The target was Immunity protein 70 of a polymorphic toxin system, from Aureimonas: MIDGRMSLDGTSVEDRIEGSVYRARDEFETLDAIVTNGIRSWQFQGDDLIEFVRRCIYAMVDAGAKPFDGDIGGVAPNFYPTDRWGTTREDIADSLIAEWQRQGGGELPFWSYAFAFVEDYYPDGWPEPRR

The starting design was a 75-residue minibinder: MSKREKKIAGYFEAKYFSYENGISDSSYEKVKELARKLVNGEVSEEEAEEVMKGFSPEERELFYLFVEFFRVLKQ

Co-folded model of the target and the binder:
């Protein structure tokens, strides 16, 4: 149970979970940032860390964000929404957490598992309309 | 470069800089918001400089990175 937990710098866990939605909307959010923040700022581990990560994913998906795929290293098209991990908050969270746990359940490499809002990157819709 | 590509590249650069320099999540957001306010005319250069007195060298560099990025996005 993580409710009401405060970070080392005085941020509530609830504010950080809502902060994932803000970052997904303002730019994009990544699972590596969420995981690292949970470990380093709240010292979460085990089931508490998993709960934190799940609640961030739930908050983002509930607000309308989706997982995005791609490589931003300059190869276009490099950042696009995907249904690869499912379409419900439960399927997305279960799939991503399972992948993360298979990697050891610790900090992830930089740029792992992005979330963003489709309309912010594809204002004319996805897939992009043909002429 | 498209607007989408500029946005991705700019935020990637800022996140990577922060990752390499150990800038905390809360500091990242504070620096980003100050830079956005400056570029949008919501704070003066003098007001921004006063807030920046509390920034580390790395946070100041991130601030200028965001200022340049947000200016490019407005074009």
């Amino acid at each position: 149970m993580i409710d009401g937990r405060m970070s080392l710098d005085g941020t509530s866990v609830e504010d950080r979970i809502e902060g994932s939605v803000y970052r997904a909307r303002d730019e994009f959010e990544t699972l590596d940032a969420i995981v690292t923040n949970g470990i380093r700022s709240w010292q979460f581990q085990g089931d508490d860390l998993i709960e934190f990560v799940r609640r961030c994913i739930y908050a983002m998906v509930d607000a309308g964000a989706k997982p995005f795929d791609g490589d931003i290293g300059g190869v276009a098209p490099n950042f696009y929404p995907t249904d690869r991990w499912g379409t419900t908050r439960e399927d997305i969270a279960d799939s991503l957490i399972a992948e993360w746990q298979r990697q050891g359940g610790g900090e992830l490499p930089f740029w792992s598992y992005a979330f963003a809002f489709v309309e912010d990157y594809y204002p004319d819709g996805w897939p992009e309309p043909r002429r | 470069m498209s607007k989408r590509e500029k946005k991705i590249a700019g935020y990637f650069e800022a996140k990577y800089f922060s990752y390499e320099n150990g800038i905390s999540d809360s500091s990242y957001e504070k620096v980003k918001e100050l830079a956005r306010k400056l570029v949008n005319g919501e704070v003066s250069e003098e007001e921004a400089e006063e807030v920046m007195k509390g920034f580390s060298p790395e946070e100041r560099e991130l601030f200028y990175l965001f200022v340049e990025f947000f200016r490019v996005l407005k074009q």

The binder's first helix lay along a largely aromatic target surface that included Phe28, Ile72, Phe79, Phe110, Trp111 and Tyr121. Its second helix faced the target's charged Arg16, Arg23, Asp26 and Glu27.

All structures and binding changes here were computed, not measured. Each round made replacements in the reference, the best binder so far, and these were carried forward only if the variant beat it.

## Round 1: position 36

Tyrosine went in place of Arg36, which had formed a salt bridge with the target's Asp26. Predicted binding strength shrank sharply. The tyrosine found no stable partner, and the binder's Glu33 lost its hydrogen bond to the target's Tyr22. The positive charge had probably secured this end of the interface.

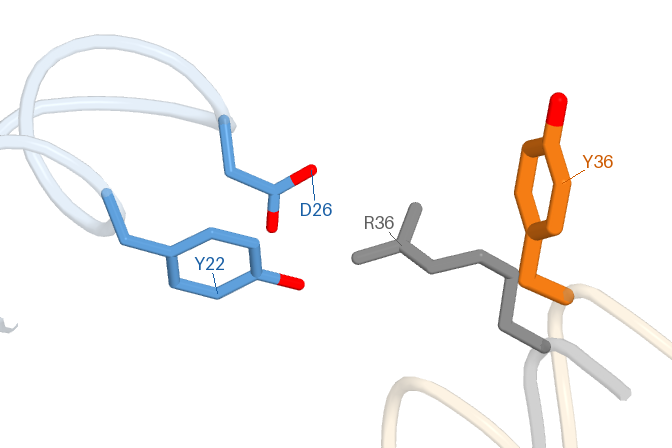
Tyrosine (orange) in place of Arg36 (gray), with the target's Tyr22 and Asp26 (blue). These views use one predicted model apiece and draw its polar contacts as dashes; the text goes by what most predictions agree on, which may be fewer bonds.

## Round 2: positions 8, 11, 29 and 33

This round put threonine in place of Ile8, leucine of Tyr11, aspartate of Glu29 and arginine of Glu33. The originals' target partners included Tyr121, Asp26, Arg23 and Tyr22, respectively. Introducing the set lowered modelled binding greatly. Only the link to Arg23 survived among those contacts, and any of the losses could have contributed.

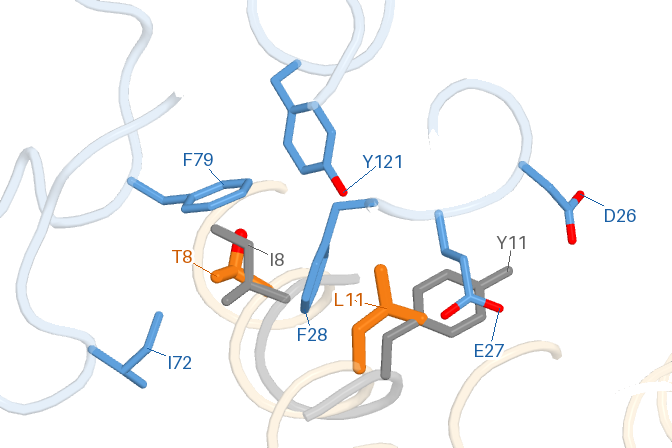
Threonine at 8 and leucine at 11, with the target's Asp26, Glu27, Phe28, Ile72, Phe79 and Tyr121.

## Round 3: positions 8, 15, 26 and 29

Tyrosine went in place of Ile8, isoleucine of Lys15 and Ser26, and methionine of Glu29. Ile8 had nestled against the target's Ile72, Phe79 and Tyr121, while the others had bonded to its Glu27, Asp9 and Arg23, respectively. The variant was expected to fall far short of the reference. No reliable complex emerged, possibly through crowding at position 8 or lost polar bonds.

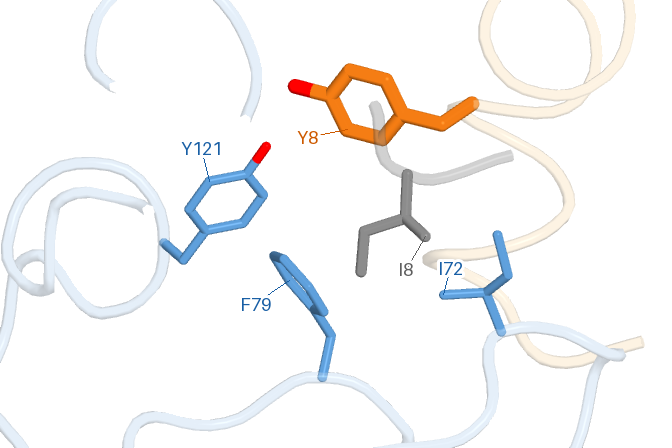
Tyrosine at 8, overlaid on the earlier pose, with the target's Ile72, Phe79 and Tyr121.

## Round 4: position 16

Isoleucine went in place of Tyr16, which had rested on the target's Phe110. The prediction was weaker binding. Isoleucine still reached Phe110, but other contacts disappeared, including the binder's Phe12 against the target's Trp111. A side chain branching so near the backbone may have shifted the helix.

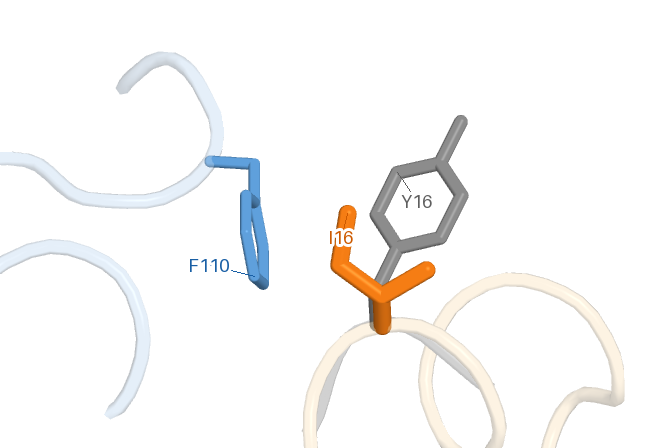
Isoleucine at 16, with the target's Phe110.

## Round 5: position 15

Arginine went in place of Lys15, which had paired with the target's Glu27 and touched its Phe28 and Phe110. Incorporating it boosted predicted affinity, making this the new reference. Arginine kept those contacts and added a salt bridge to the target's Glu29, plus hydrogen bonds to its Thr30 and Phe28 backbone. The broad guanidinium group's extra hydrogen bond donors probably accounted for the gain.

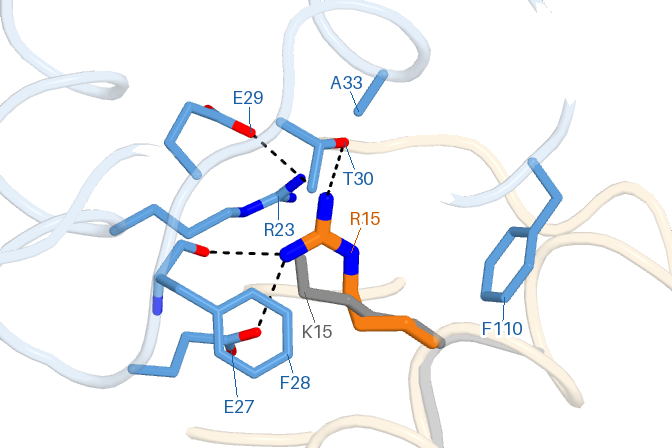
Arginine at 15, with the target's Arg23, Glu27, Phe28, Glu29, Thr30 and Phe110.

## Round 6: position 29

Glutamine went in place of the binder's Glu29, which had paired with the target's Arg23 while lying near its like-charged Glu27. Scoring suggested poorer binding. Glutamine only leaned against Arg23, and the binder's Arg15 and Tyr28 lost touch with that residue. Here the salt bridge apparently outweighed the repulsion.

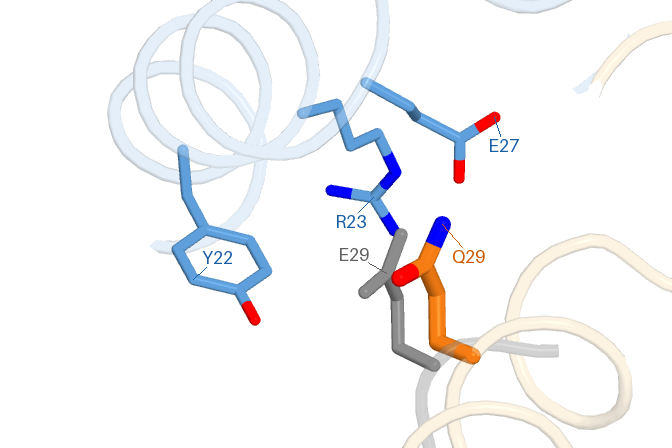
Glutamine at 29, with the target's Tyr22, Arg23 and Glu27.

## Round 7: position 19

Lysine went in place of Tyr19, another neighbour of the target's Phe110. Computed binding strength stayed about level, so the reference stood. Lysine still touched Phe110 and bonded to the target's Asp32 and Leu108 backbone. Those bonds may merely have offset the lost ring and the cost of shedding water.

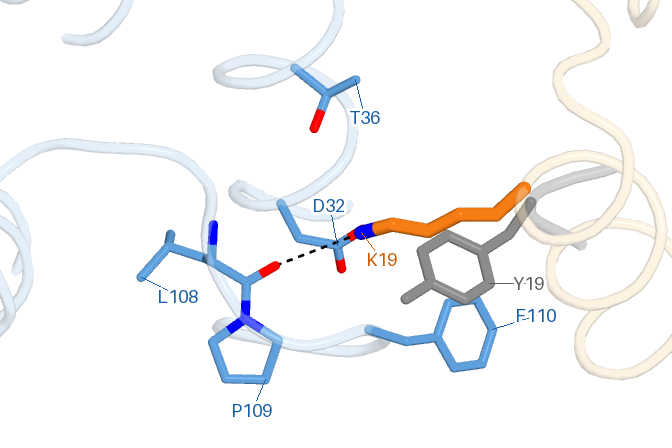
Lysine at 19, with the target's Asp32, Leu108 and Phe110.

## Round 8: positions 5, 7, 16 and 19

This round put valine in place of Glu5, arginine of Lys7, tryptophan of Tyr16 and phenylalanine of Tyr19. On the target, Glu5 had grazed Pro77, Lys7 had met Tyr121, and both tyrosines had met Phe110. Introducing these left modelled binding essentially intact. The contacts persisted, consistent with tolerant positions, and arginine's added hydrogen bonds to the target's Tyr121 and Asp26 backbone brought no net gain.

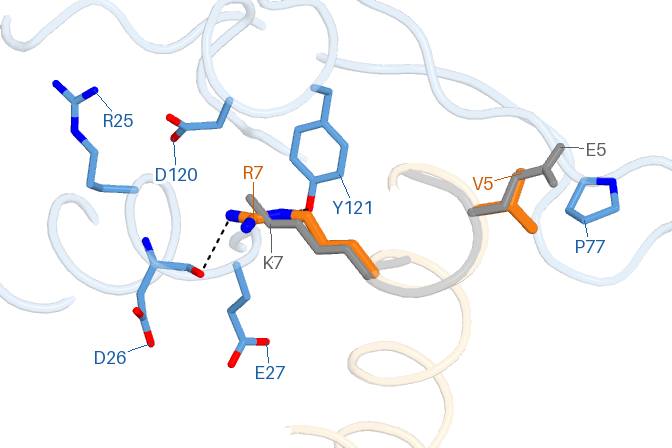
Arginine at 7 and valine at 5, with the target's Asp26, Pro77 and Tyr121.

## Round 9: positions 9, 15, 19 and 24

Leucine went in place of Ala9, glutamine of Arg15, lysine of Tyr19 and asparagine of Ser24. Ala9 and Ser24 had lacked steady partners, Arg15 had bonded around the target's Glu27 and Phe28, and Tyr19 had touched its Phe110. The variant was expected to surpass the reference, and succeeded it.

The binder's Leu9 and Glu5 now rested on the target's Pro77. Glutamine hydrogen-bonded to the target's Glu27 and Phe28 backbone without bringing a positive charge near its Arg23. Lysine again reached the target's Asp32 and Leu108, while asparagine only brushed the surface. Added packing and reduced repulsion were plausible causes, but neither was isolated.

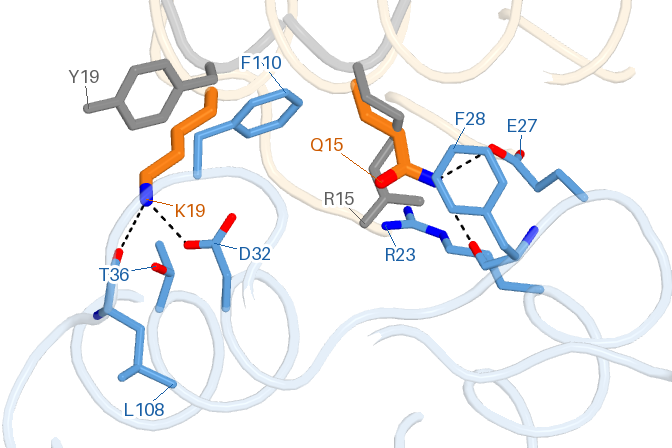
Glutamine at 15 and lysine at 19, with the target's Arg23, Glu27, Phe28, Asp32, Leu108 and Phe110.

## Round 10: positions 6, 12, 16 and 33

This round put isoleucine in place of Lys6, tyrosine of Phe12, and lysine of both Tyr16 and Glu33. Lys6 had lacked a partner. On the target, Phe12 had touched Ile72, Phe110 and Trp111, Tyr16 had met Phe110, and Glu33 had bonded to Tyr22. Predicted binding was about unchanged. Positions 12 and 16 kept their partners, while 6 and 33 had none, suggesting that the Tyr22 bond was dispensable here.

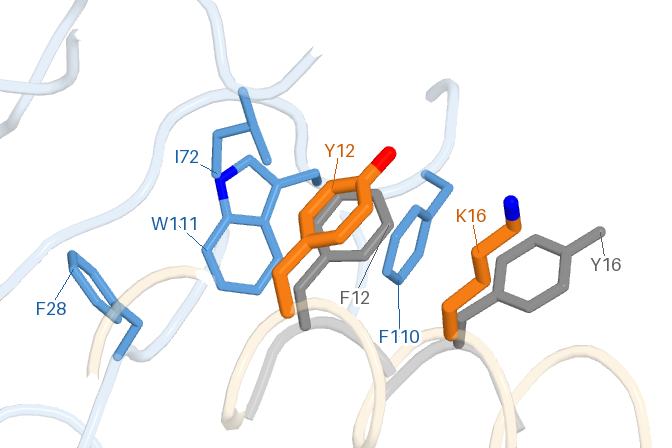
Tyrosine at 12 and lysine at 16, with the target's Phe28, Ile72, Phe110 and Trp111.

## Round 11: positions 8, 15, 29 and 32

Valine went in place of Ile8, alanine of Gln15, aspartate of Glu29 and glutamine of Lys32. On the target, Ile8 had sat against Ile72, Phe79 and Tyr121, Gln15 had bonded to Glu27 and Phe28, Glu29 now touched Tyr22, and Lys32 had bridged Asp26 and Glu27. Incorporating the set reduced predicted affinity severely. The model found no dependable arrangement, perhaps because shorter side chains and a lost charge loosened both helices' hold.

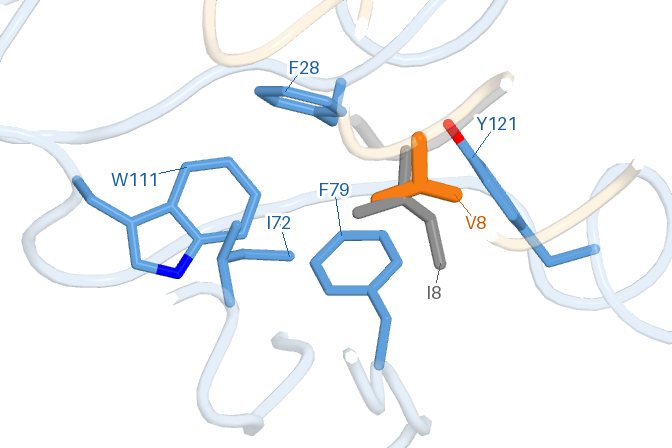
Valine at 8, overlaid on the earlier pose, with the target's Ile72, Phe79 and Tyr121.

## Round 12: positions 12, 15, 32 and 36

This round put tyrosine in place of Phe12, methionine of Gln15, isoleucine of Lys32 and histidine of Arg36. Phe12 had lain against the target's Phe110 and Trp111, and the rest had bonded to its Asp26 or Glu27. Scoring suggested far poorer binding, and the docking became uncertain. Since round 10 had tolerated tyrosine at 12, the lost polar partners were likelier causes.

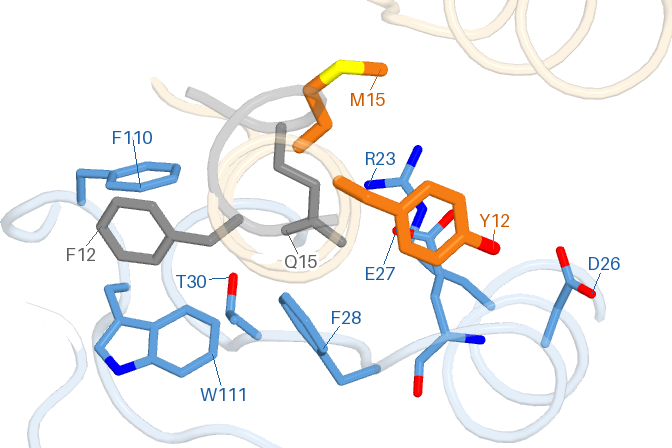
Methionine at 15 and tyrosine at 12, overlaid on the earlier pose, with the target's Glu27, Phe28, Phe110 and Trp111.

## Round 13: positions 5, 7, 32 and 33

Tyrosine went in place of Glu5 and Lys32, alanine of Lys7 and proline of Glu33. On the target, Glu5 had touched Pro77, Lys32 had bridged Asp26 and Glu27, Lys7 had met Tyr121, and Glu33 had bonded to Tyr22. Predicted binding strength dropped steeply, with no credible placement. Proline may have distorted the second helix, compounding the lost charge at 32.

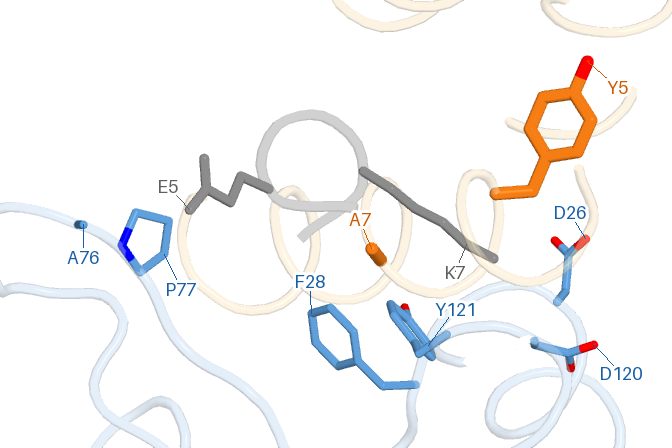
Alanine at 7 and tyrosine at 5, overlaid on the earlier pose, with the target's Pro77 and Tyr121.

## Round 14: positions 9, 19, 29 and 33

This round put methionine in place of Leu9 and Lys19, tyrosine of Glu29 and aspartate of Glu33. Leu9 had touched the target's Pro77, Lys19 its Asp32 and Leu108, and both glutamates its Tyr22. Introducing these lowered modelled binding greatly. Met9 kept Pro77, Met19 switched to the target's Phe110, Tyr29 met its Tyr22 and Arg23, and Asp33 went unpartnered. Disturbance of the second helix was possible, but the contacts did not explain so large a drop.

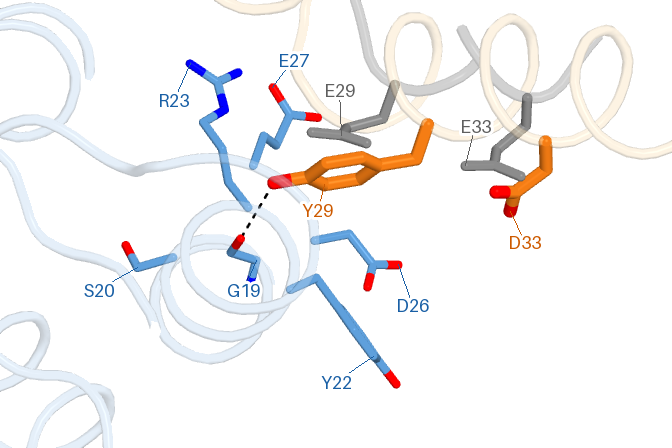
Tyrosine at 29 and aspartate at 33, with the target's Tyr22, Arg23, Asp26 and Glu27.

## Round 15: position 11

Glutamate went in place of Tyr11, which had lain across the target's Glu27 and Phe28. The variant was expected to bind far less well than the reference, and could not be placed reliably. It probably suffered both from losing the ring and from putting an acid beside the target's Asp26 and Glu27.

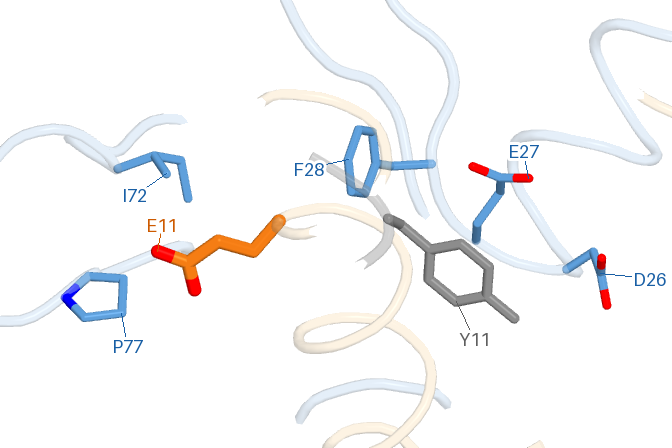
Glutamate at 11, overlaid on the earlier pose, with the target's Asp26, Glu27 and Phe28.

## Round 16: positions 4, 9, 25 and 28

Aspartate went in place of Arg4, threonine of Leu9, glutamate of Asp25 and arginine of Tyr28. On the target, Arg4 had engaged Tyr121, Tyr122 and Glu128, Leu9 had touched Pro77, Asp25 had bridged Arg16 and Arg23, and Tyr28 had met Arg23 and Glu27. The prediction was much weaker binding, without a trustworthy complex. Like charges facing the target's Glu128 and Arg23 were possible causes.

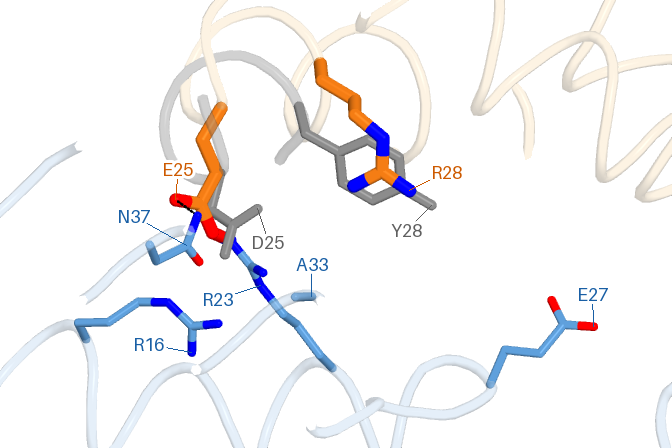
Glutamate at 25 and arginine at 28, with the target's Arg16, Arg23, Glu27 and Asn37.

## What the predictions favored

The best design came from round 9. It carried Leu9, Gln15, Lys19 and Asn24, had a confidently modelled interface, and was predicted to bind far better than the start: MSKREKKILGYFEAQYFSKENGINDSSYEKVKELARKLVNGEVSEEEAEEVMKGFSPEERELFYLFVEFFRVLKQ

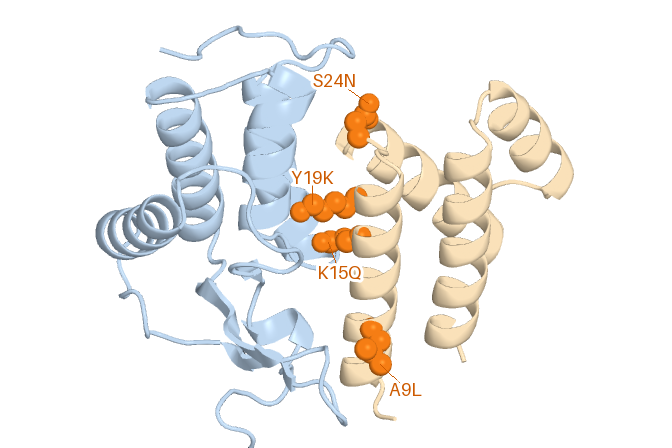
The final complex, with the target pale blue, the binder pale orange and the changed side chains as orange spheres.

On the binder's first helix, the predictions favored Ile8, Tyr11 and an aromatic residue at 12 against the target's hydrophobic surface. Position 15 suited a long hydrogen bond donor, arginine or glutamine, reaching the target's Glu27 and Phe28 backbone. Leu9 and Lys19 belonged to the best combination without individually demonstrated benefit, and positions 16 and 19 accepted several long or aromatic side chains.

On the second helix, they favored complementary charge: Arg36 and probably Lys32 facing the target's Asp26 and Glu27, Asp25 facing its Arg16 and Arg23, and glutamate over glutamine at 29. The evidence for Ile8, Asp25 and Lys32, as for keeping Arg4 and Tyr28, came only from combined replacements. The clearest things to avoid were an acid at 11, isoleucine at 16 and giving up the positive charge at 36.